# Fitting a minibinder to the strands and loops of a bacterial hydrolase

An exposed stretch of β-sheet poses a mixed chemical problem. Its nonpolar side chains can be covered, but they lie among backbone groups and charged residues that give up water only at a cost. Such a surface, bordered by loops and helical segments, formed the site for a 77-residue minibinder on bacterial 1,4-dihydroxy-2-naphthoyl-CoA hydrolase.

Target sequence: MLSTTRRVEFRDTDAAGIMHFSAFFPMMESAEHELLRSWGMSVMPRERGPNDVTWPRVAATCDYLAAARFEDILAINVSVLKVGNSSVQYGFDFSRDETPIAKGTLTAVCCRLDTSGLTKVPIPDSVRQLMQG

Starting binder sequence: GKLSKEEIERLVEKYLPKFKKDFPRFSEEDLKLLMRFSFDALSEFGASEKELFNSLYNTISYYQREGKPLLPGSKFN

Folding the sequences together gives this model.
């Protein structure tokens, strides 16, 4: 689990200063990256190596529970919900002062990228232990 | 439960025309690959067919709106 925060910026809001539903997706993406960095990983390694894997996101959901406004500080709790053979689902709980604001998910697939394209591969055992543990 | 390879291909064929129509800026190859990965992963996690479609459709809509490629190494047209 990782806890982080994001301020609702003006670019995240409509003309009334209320956060757009679509602004949650970039915040989830950034929080996913923070979680991976906390494990010493990147969502897409810059250099190829014998165990280079990348994590294309193949699905996202977000349930909108309450309004957030310009200048609100959102707490974001990131967790691993489910781990499959080659796939993982992350959960995201957004809150303001313990009030639930949104709940989202991102689903990613463990792949290797080479000149022939993307190939789905099993999650390496060391990574699986971080996700479960 | 988890879909077989044959079941995944049937769903890809079922929904590909709608995805091509609604998301013409992405290549058919990228749409198919993403659908295969998404349906496989989500069905493994217990999603219904309606949940599979809705989740993926919304995800692709987000990528198109943001001008992002669907997959690493692909291009946005």
């Amino acid at each position: 689990m990782l806890s982080t925060t994001r301020r609702v910026e003006f670019r995240d809001t409509d003309a009334a200063g209320i956060m757009h539903f679509s602004a949650f997706f970039p915040m989830m993406e950034s929080a996913e990256h923070e979680l991976l960095r906390s494990w010493g990983m990147s969502v897409m390694p810059r250099e190829r190596g014998p165990n280079d894997v990348t994590w294309p996101r193949v699905a996202a959901t977000c349930d909108y529970l309450a309004a957030a406004r310009f200048e609100d500080i959102l707490a974001i709790n990131v967790s691993v919900l489910k781990v499959g053979n080659s796939s993982v689902q992350y959960g995201f709980d957004f809150s303001r002062d313990e009030t639930p604001i949104a709940k989202g998910t991102l689903t990613a697939v463990c792949c290797r990228l080479d000149t022939s394209g993307l190939t789905k591969v099993p999650i390496p055992d060391s990574v699986r232990q971080l996700m479960q543990g | 439960g988890k879909l077989s390879k044959e079941e995944i291909e049937r769903l890809v064929e079922k929904y590909l025309p709608k995805f091509k129509k609604d998301f013409p800026r992405f290549s058919e190859e990228d749409l198919k690959l993403l659908m295969r990965f998404s349906f496989d992963a989500l069905s493994e996690f217990g999603a219904s067919e309606k949940e599979l479609f809705n989740s993926l459709y919304n995800t692709i809509s987000y990528y198109q709106r943001e001008g992002k490629p669907l997959l690493p190494g692909s291009k946005f047209n």

All structures were computational predictions, and all outcomes were calculated from their interfaces rather than measured. Each mutant was made from, and compared with, the best design so far, called the baseline. Substitutions always refer to the binder.

## Helix 2 and the target's strands

The first mutant carried A41Q in helix 2, where alanine had only grazed target S87, T107 and V109. The variant showed far poorer predicted binding. It could not be placed confidently on the target, so there were no new contacts to inspect. The alanine may have faced a gap too narrow for glutamine: a residue that touches little does not necessarily have room to grow.

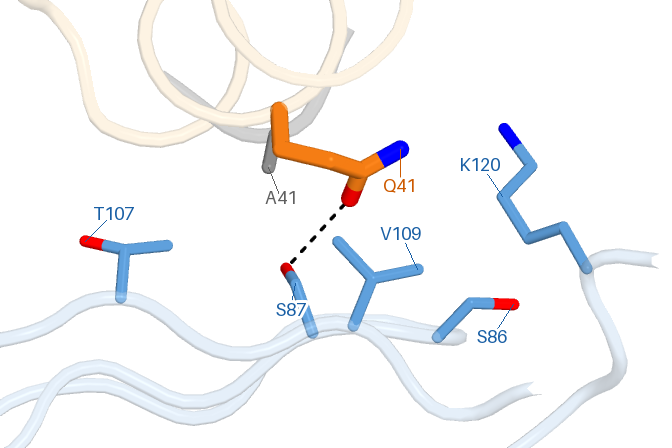
A41Q is shown near target S87, T107 and V109, with the old side chain gray, the new one orange and target residues blue. The close-ups each come from a single predicted structure, whose polar contacts are dashed; a bond that most other predictions lack is treated as absent in the text.

In L34F+L71Y, two leucines became aromatic. Binder L34, in helix 2, had rested on target V58, and binder L71, in the loop after helix 3, on target L118. Following these substitutions, predicted binding was enhanced, and the mutant became the baseline. F34 reached target P56, V58 and L118, while Y71 lay against target L113 and L118. The broader rings probably covered this nonpolar patch more completely, although neither substitution could be credited alone.

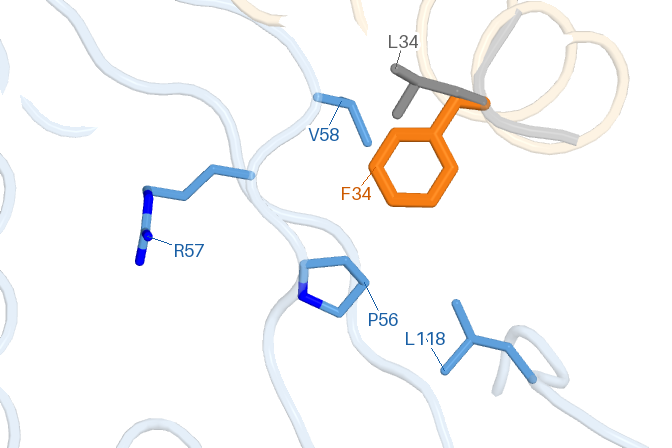
L34F is shown with target P56, R57, V58 and L118.

F34M+R65F replaced the ring spanning target P56, V58 and L118, along with a helix 3 arginine that had brushed target S22. Within the binding region, this pair disfavored modelled binding and was dropped. M34 kept only target V58, and F65 found no lasting partner. Like the original leucine, methionine covered less than phenylalanine, a plausible cause, though position 65 may have contributed.

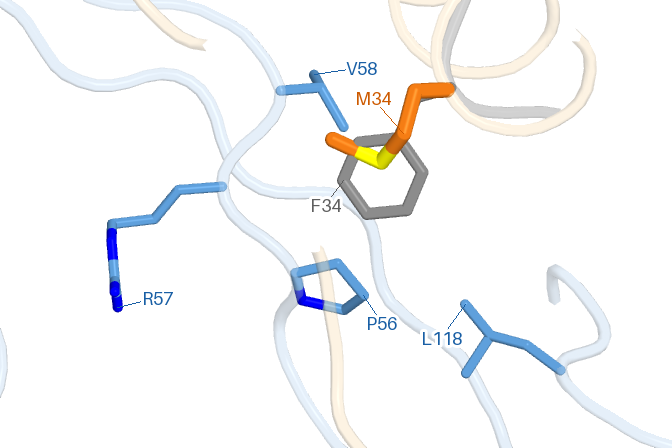
F34M is shown beside target P56, R57, V58 and L118.

F45S changed a helix 2 phenylalanine that had nestled against target K82, V83, G84, S87, V88 and Q89, its backbone hydrogen-bonded to that lysine. The substitution appeared to impair predicted binding severely. No reliable bound arrangement emerged. Serine has the same backbone groups to offer, so the likely cause was the loss of the large ring lying across these strands.

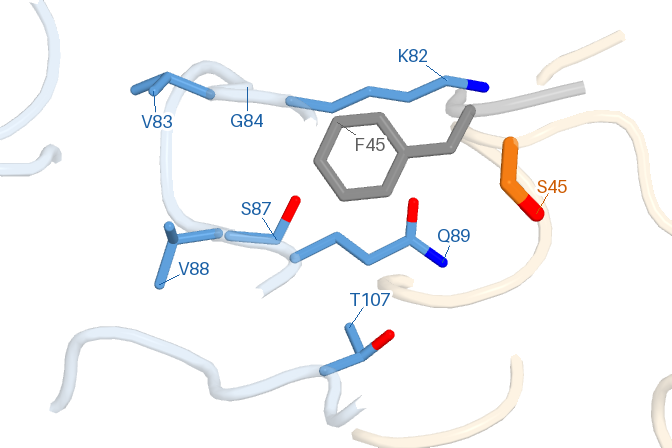
F45S is shown among target K82, V83, G84, S87, V88 and Q89.

S38G+A41M altered neighboring turns of helix 2. Binder S38 had touched target V58 and hydrogen-bonded to its backbone, while A41 had sat lightly by target S87, T107 and V109. The computed change in binding was a large decrease, and the binder's position became uncertain. Glycine lacks the hydroxyl and tends to loosen helices, while methionine, like glutamine, may have been too long for position 41. Either effect could have been responsible.

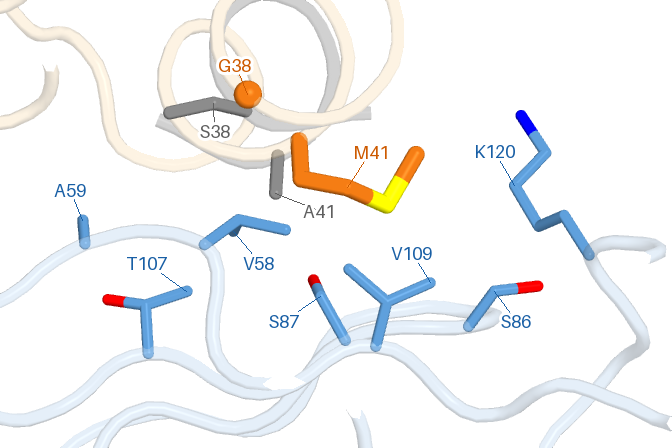
S38G+A41M is shown with target V58, A59, S87, T107 and V109.

F34A+F37Q exchanged two helix 2 rings, the first lying on target P56, V58 and L118, the second on target V109, C111, L118 and K120. The pair seemed to hurt binding greatly in the model. A34 made no consistent contact, Q37 only skimmed target V58, and the binder shifted, with Y62 and E66 meeting target S22. Removing so much nonpolar surface probably weakened the hold of helix 2 more than these new contacts could repay.

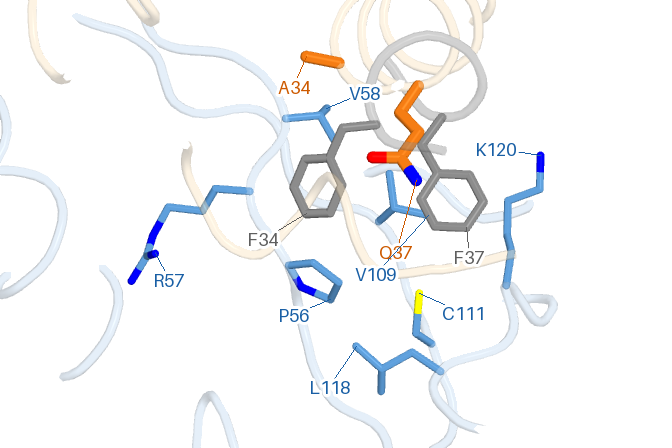
F34A+F37Q is shown against target P56, V58, V109, C111, L118 and K120.

## Both helices and the trailing loop

S38L+T59V replaced two hydroxyl-bearing residues. Binder S38 had hydrogen-bonded to the backbone of target V58, while T59, in helix 3, had bonded to that of target A60 and touched target V58 and A59. This variant showed much poorer predicted binding. L38 still touched target V58, and V59 lay along target V58, A59 and A60, but both hydrogen bonds were gone. Covering a backbone polar group without giving it a partner is costly, so losing the serine was a plausible cause, consistent with S38G+A41M but isolated by neither mutant.

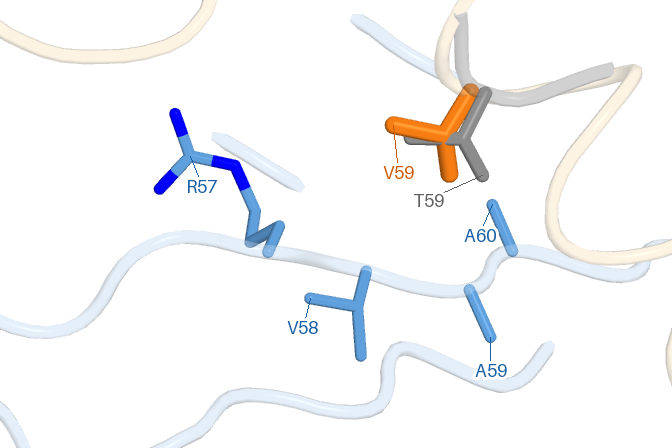
T59V is shown alongside target R57, V58, A59 and A60.

D40W+P72Y changed a helix 2 aspartate that had formed a salt bridge with target K120, and a loop proline that had touched target M44 and L113. Following these substitutions, computed binding was sharply reduced. W40 leaned on target K120, and Y72 met target M44, T54 and P56 and hydrogen-bonded to the backbone of target W55. However, the salt bridge disappeared, and binder L33 and F37 both left target L118. Those losses may have outweighed what the larger side chains added.

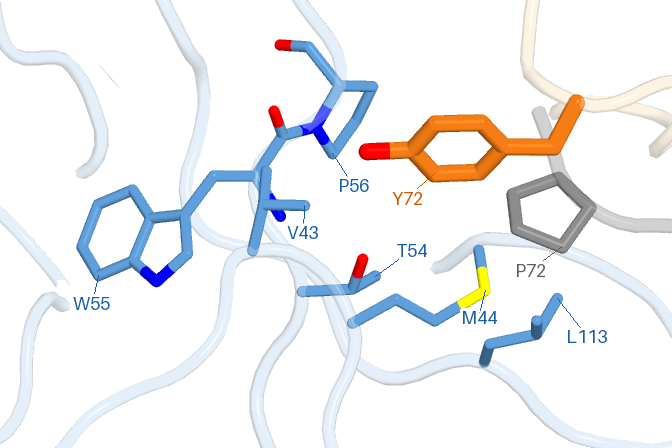
P72Y is shown near target M44, T54, W55, P56 and L113.

In L42R+Y71G, the original helix 2 leucine had rested on target A59 and T107, and the loop tyrosine on target L113 and L118. Together, these interface substitutions disfavored predicted binding. R42 retained the leucine's partners, but G71 had no stable contact. Uncovering the two target leucines was a likely cause, although the new charge or a more flexible loop could also have mattered.

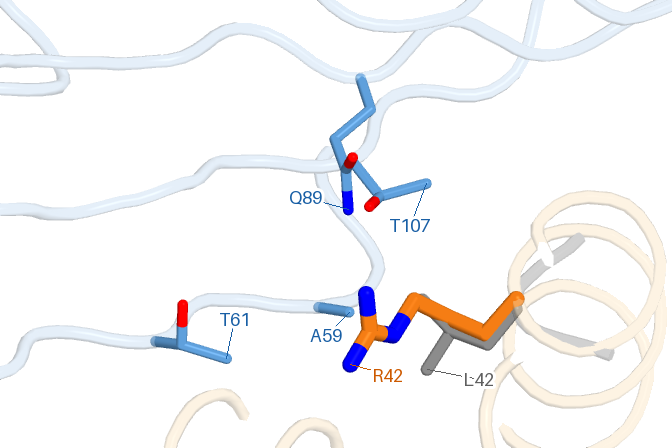
L42R is shown with target A59, T61, Q89 and T107.

L56V+Y71V paired another replacement of that tyrosine with one in helix 3, where L56 had just reached target V58. The combination appeared to impair modelled binding strongly. V56 lost steady contact, V71 merely grazed target L118, and binder S55 and T59 slipped off target A59 and V58, respectively. Valine is nonpolar, but it was probably too short here, and its β-branching may also have disturbed helix 3.

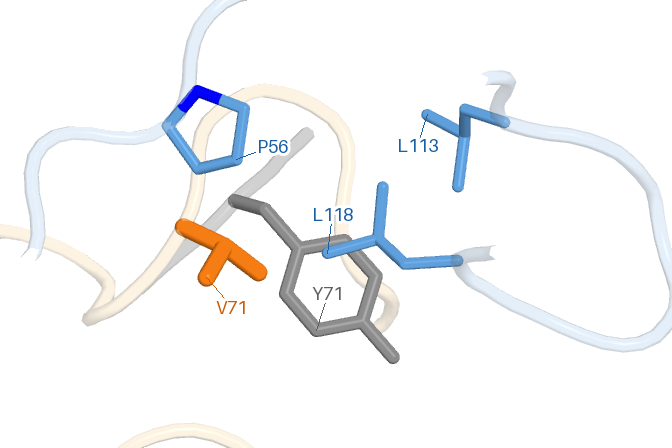
Y71V is shown beside target P56, L113 and L118.

F45V returned to the ring that had spread over target K82 to G84 and S87 to Q89. The predicted change in binding was a steep decrease. V45 kept its backbone hydrogen bond and packing with target K82 but lost the other partners, and binder L33 and F37 lost contacts too. Taken with F45S, this suggested that nonpolar character alone was insufficient, and that the position needed the breadth of a ring.

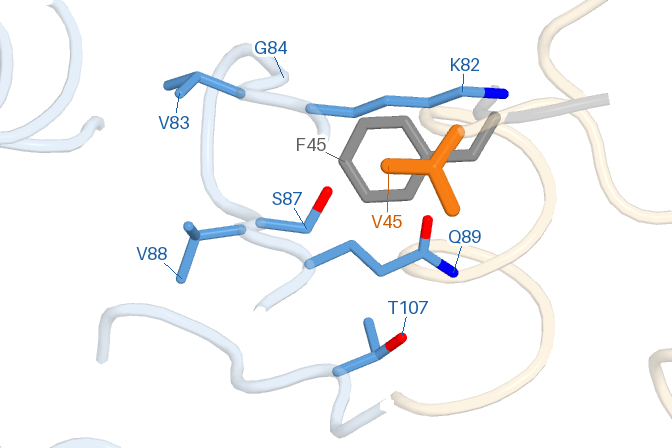
F45V is shown among target K82, V83, G84, S87, Q89 and T107.

## Around helix 3 and the target's helical border

K68R changed a loop lysine that had formed a salt bridge with target E29. It seemed to help binding in the prediction, and joined L34F+L71Y in the baseline. R68 kept the bridge despite lying near the like-charged target R57. Binder N58 and T59 also gained hydrogen bonds to the backbones of target A60 and A59, respectively. Arginine's longer reach and broad charged group may have maintained the ion pair while letting helix 3 settle against the strand.

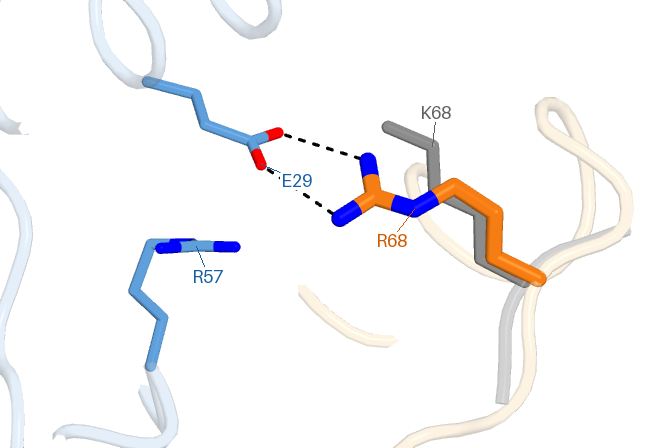
K68R is shown with target E29 and R57.

L42T+T59I replaced the leucine on target A59 and T107, and the threonine that had touched target V58 and A59 while hydrogen-bonding to the backbones of target A59 and A60. The variant showed better predicted binding, and both substitutions were carried forward. T42 made only faint contact, whereas I59 stretched along target R57, V58, A59 and A60, and binder N58 settled onto target A60. The wider nonpolar contact plausibly compensated for the lost hydrogen bonds, though the two substitutions were not separated. Since position 59 could do without a hydroxyl here, S38L became the stronger suspect in S38L+T59V.

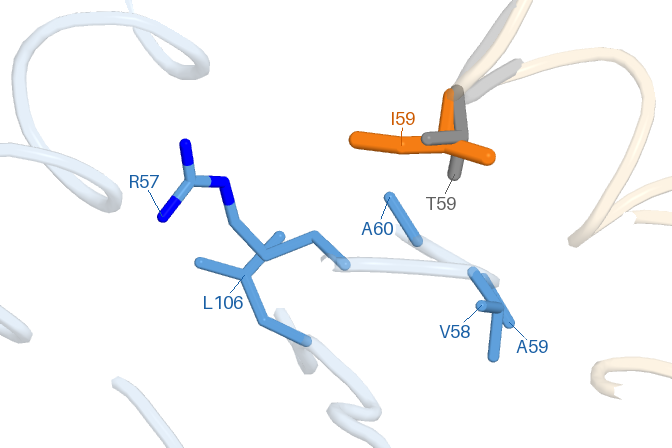
T59I is shown along target R57, V58, A59 and A60.

Y62E+R65Q altered two helix 3 residues. The tyrosine had lain against target F25 and P26 and hydrogen-bonded to target E29, and the arginine had rested on target S22. Following these substitutions, predicted binding was essentially unaltered, and the baseline stayed. E62 still touched target F25, while Q65 scarcely reached target S22. The contacts given up apparently contributed little, perhaps because water could readily replace them at this border.

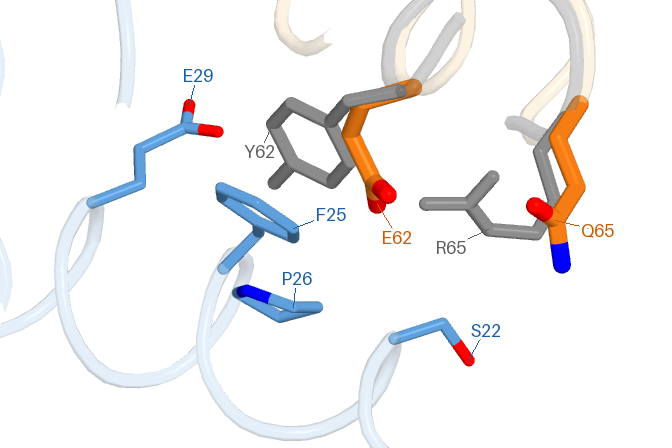
Y62E+R65Q is shown facing target S22, F25, P26 and E29.

## Side chains facing the target's loops

L33E+Y63R changed a helix 2 leucine that had touched target L118 and a helix 3 tyrosine that had hydrogen-bonded to target R57. Placed in the binding region, the two charges disfavored computed binding. E33 had no steady partner, R63 sat close to the positive target R57, and binder F34 and Y71 lost target P56 and L113, respectively. Lost nonpolar coverage and charge repulsion were both reasonable explanations.

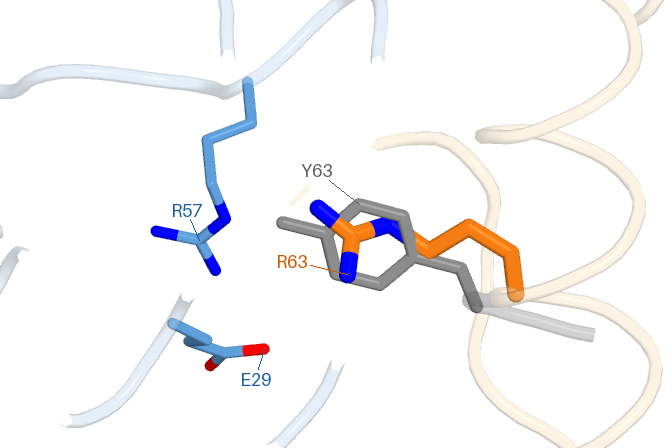
Y63R is shown near target E29 and R57.

E44N replaced a helix 2 glutamate that had hydrogen-bonded to target S87. It appeared to have no appreciable effect on predicted binding and was not kept. N44 lost that bond and only brushed target G84. A hydrogen bond between two easily hydrated groups often brings little net gain, which may have been the case here.

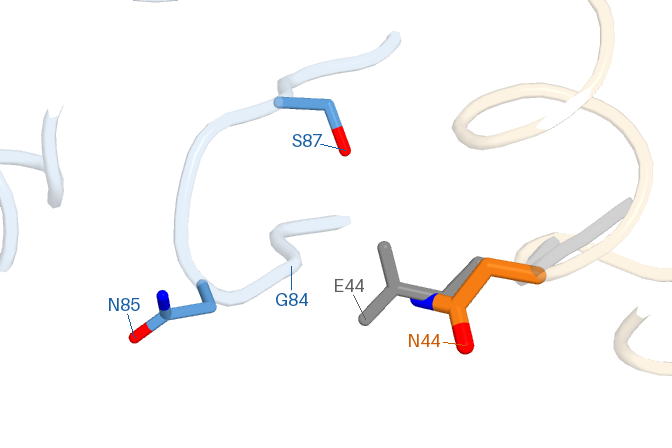
E44N is shown beside target G84, N85 and S87.

F37M exchanged the helix 2 ring that had contacted target V109, C111, L118 and K120. It seemed not to matter much for modelled binding, and the baseline was retained. M37 kept target V109 and reached target V58 instead of the others. A flexible nonpolar chain could apparently stand in for this ring by filling the space differently.

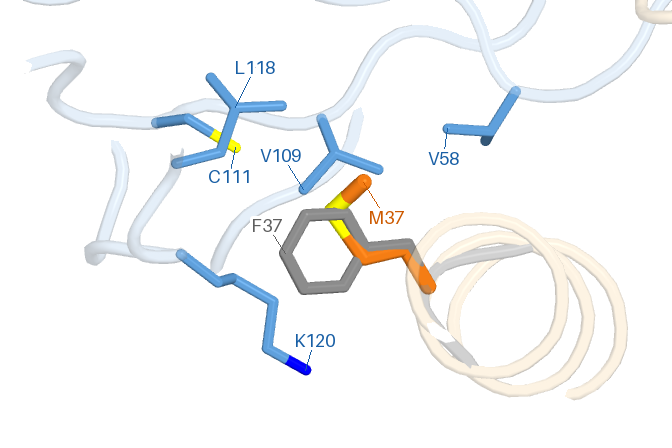
F37M is shown with target V58, V109, C111, L118 and K120.

## The interface as a whole

The best design carried L34F+L42T+T59I+K68R+L71Y. It was predicted to bind far better than the starting binder, and its interface was modelled with confidence.

Final binder sequence: GKLSKEEIERLVEKYLPKFKKDFPRFSEEDLKLFMRFSFDATSEFGASEKELFNSLYNIISYYQREGRPLYPGSKFN

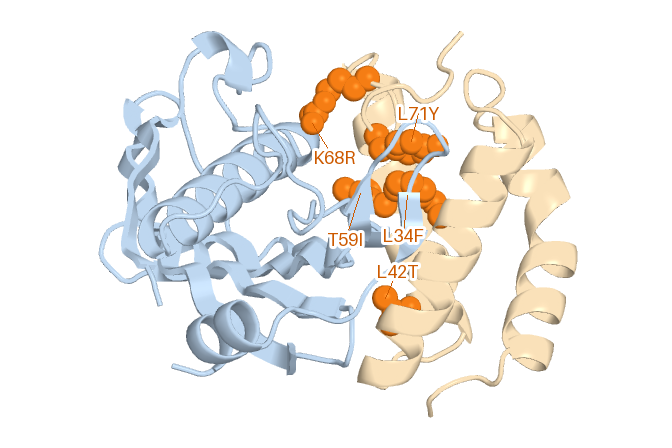
The final complex is shown with the target pale blue, the binder pale orange and the side chains that differ from the start as orange spheres.

The predictions favored broad nonpolar coverage of the target's strands and adjoining loops. The clearest case was binder F45, lying across the target segment from K82 to Q89, where neither serine nor valine sufficed. Paired substitutions supported aromatic rings at binder positions 34 and 71, over target P56, V58, L113 and L118, and isoleucine at binder position 59, alongside threonine at 42. Binder position 37 accepted phenylalanine or methionine.

Between these large groups, the models favored keeping binder A41 small and, on less direct evidence, keeping binder S38 bonded to the target backbone and binder D40 paired with target K120. Arginine was preferred to lysine at binder position 68, opposite target E29. Binder positions 44, 62 and 65 tolerated the polar replacements tried.

The predictions argued against long side chains at binder position 41 and small ones at 34, 45 or 71. They also cautioned against removing the hydroxyl at binder position 38, or combining a charge beside target L118 with a positive residue at binder position 63, next to target R57.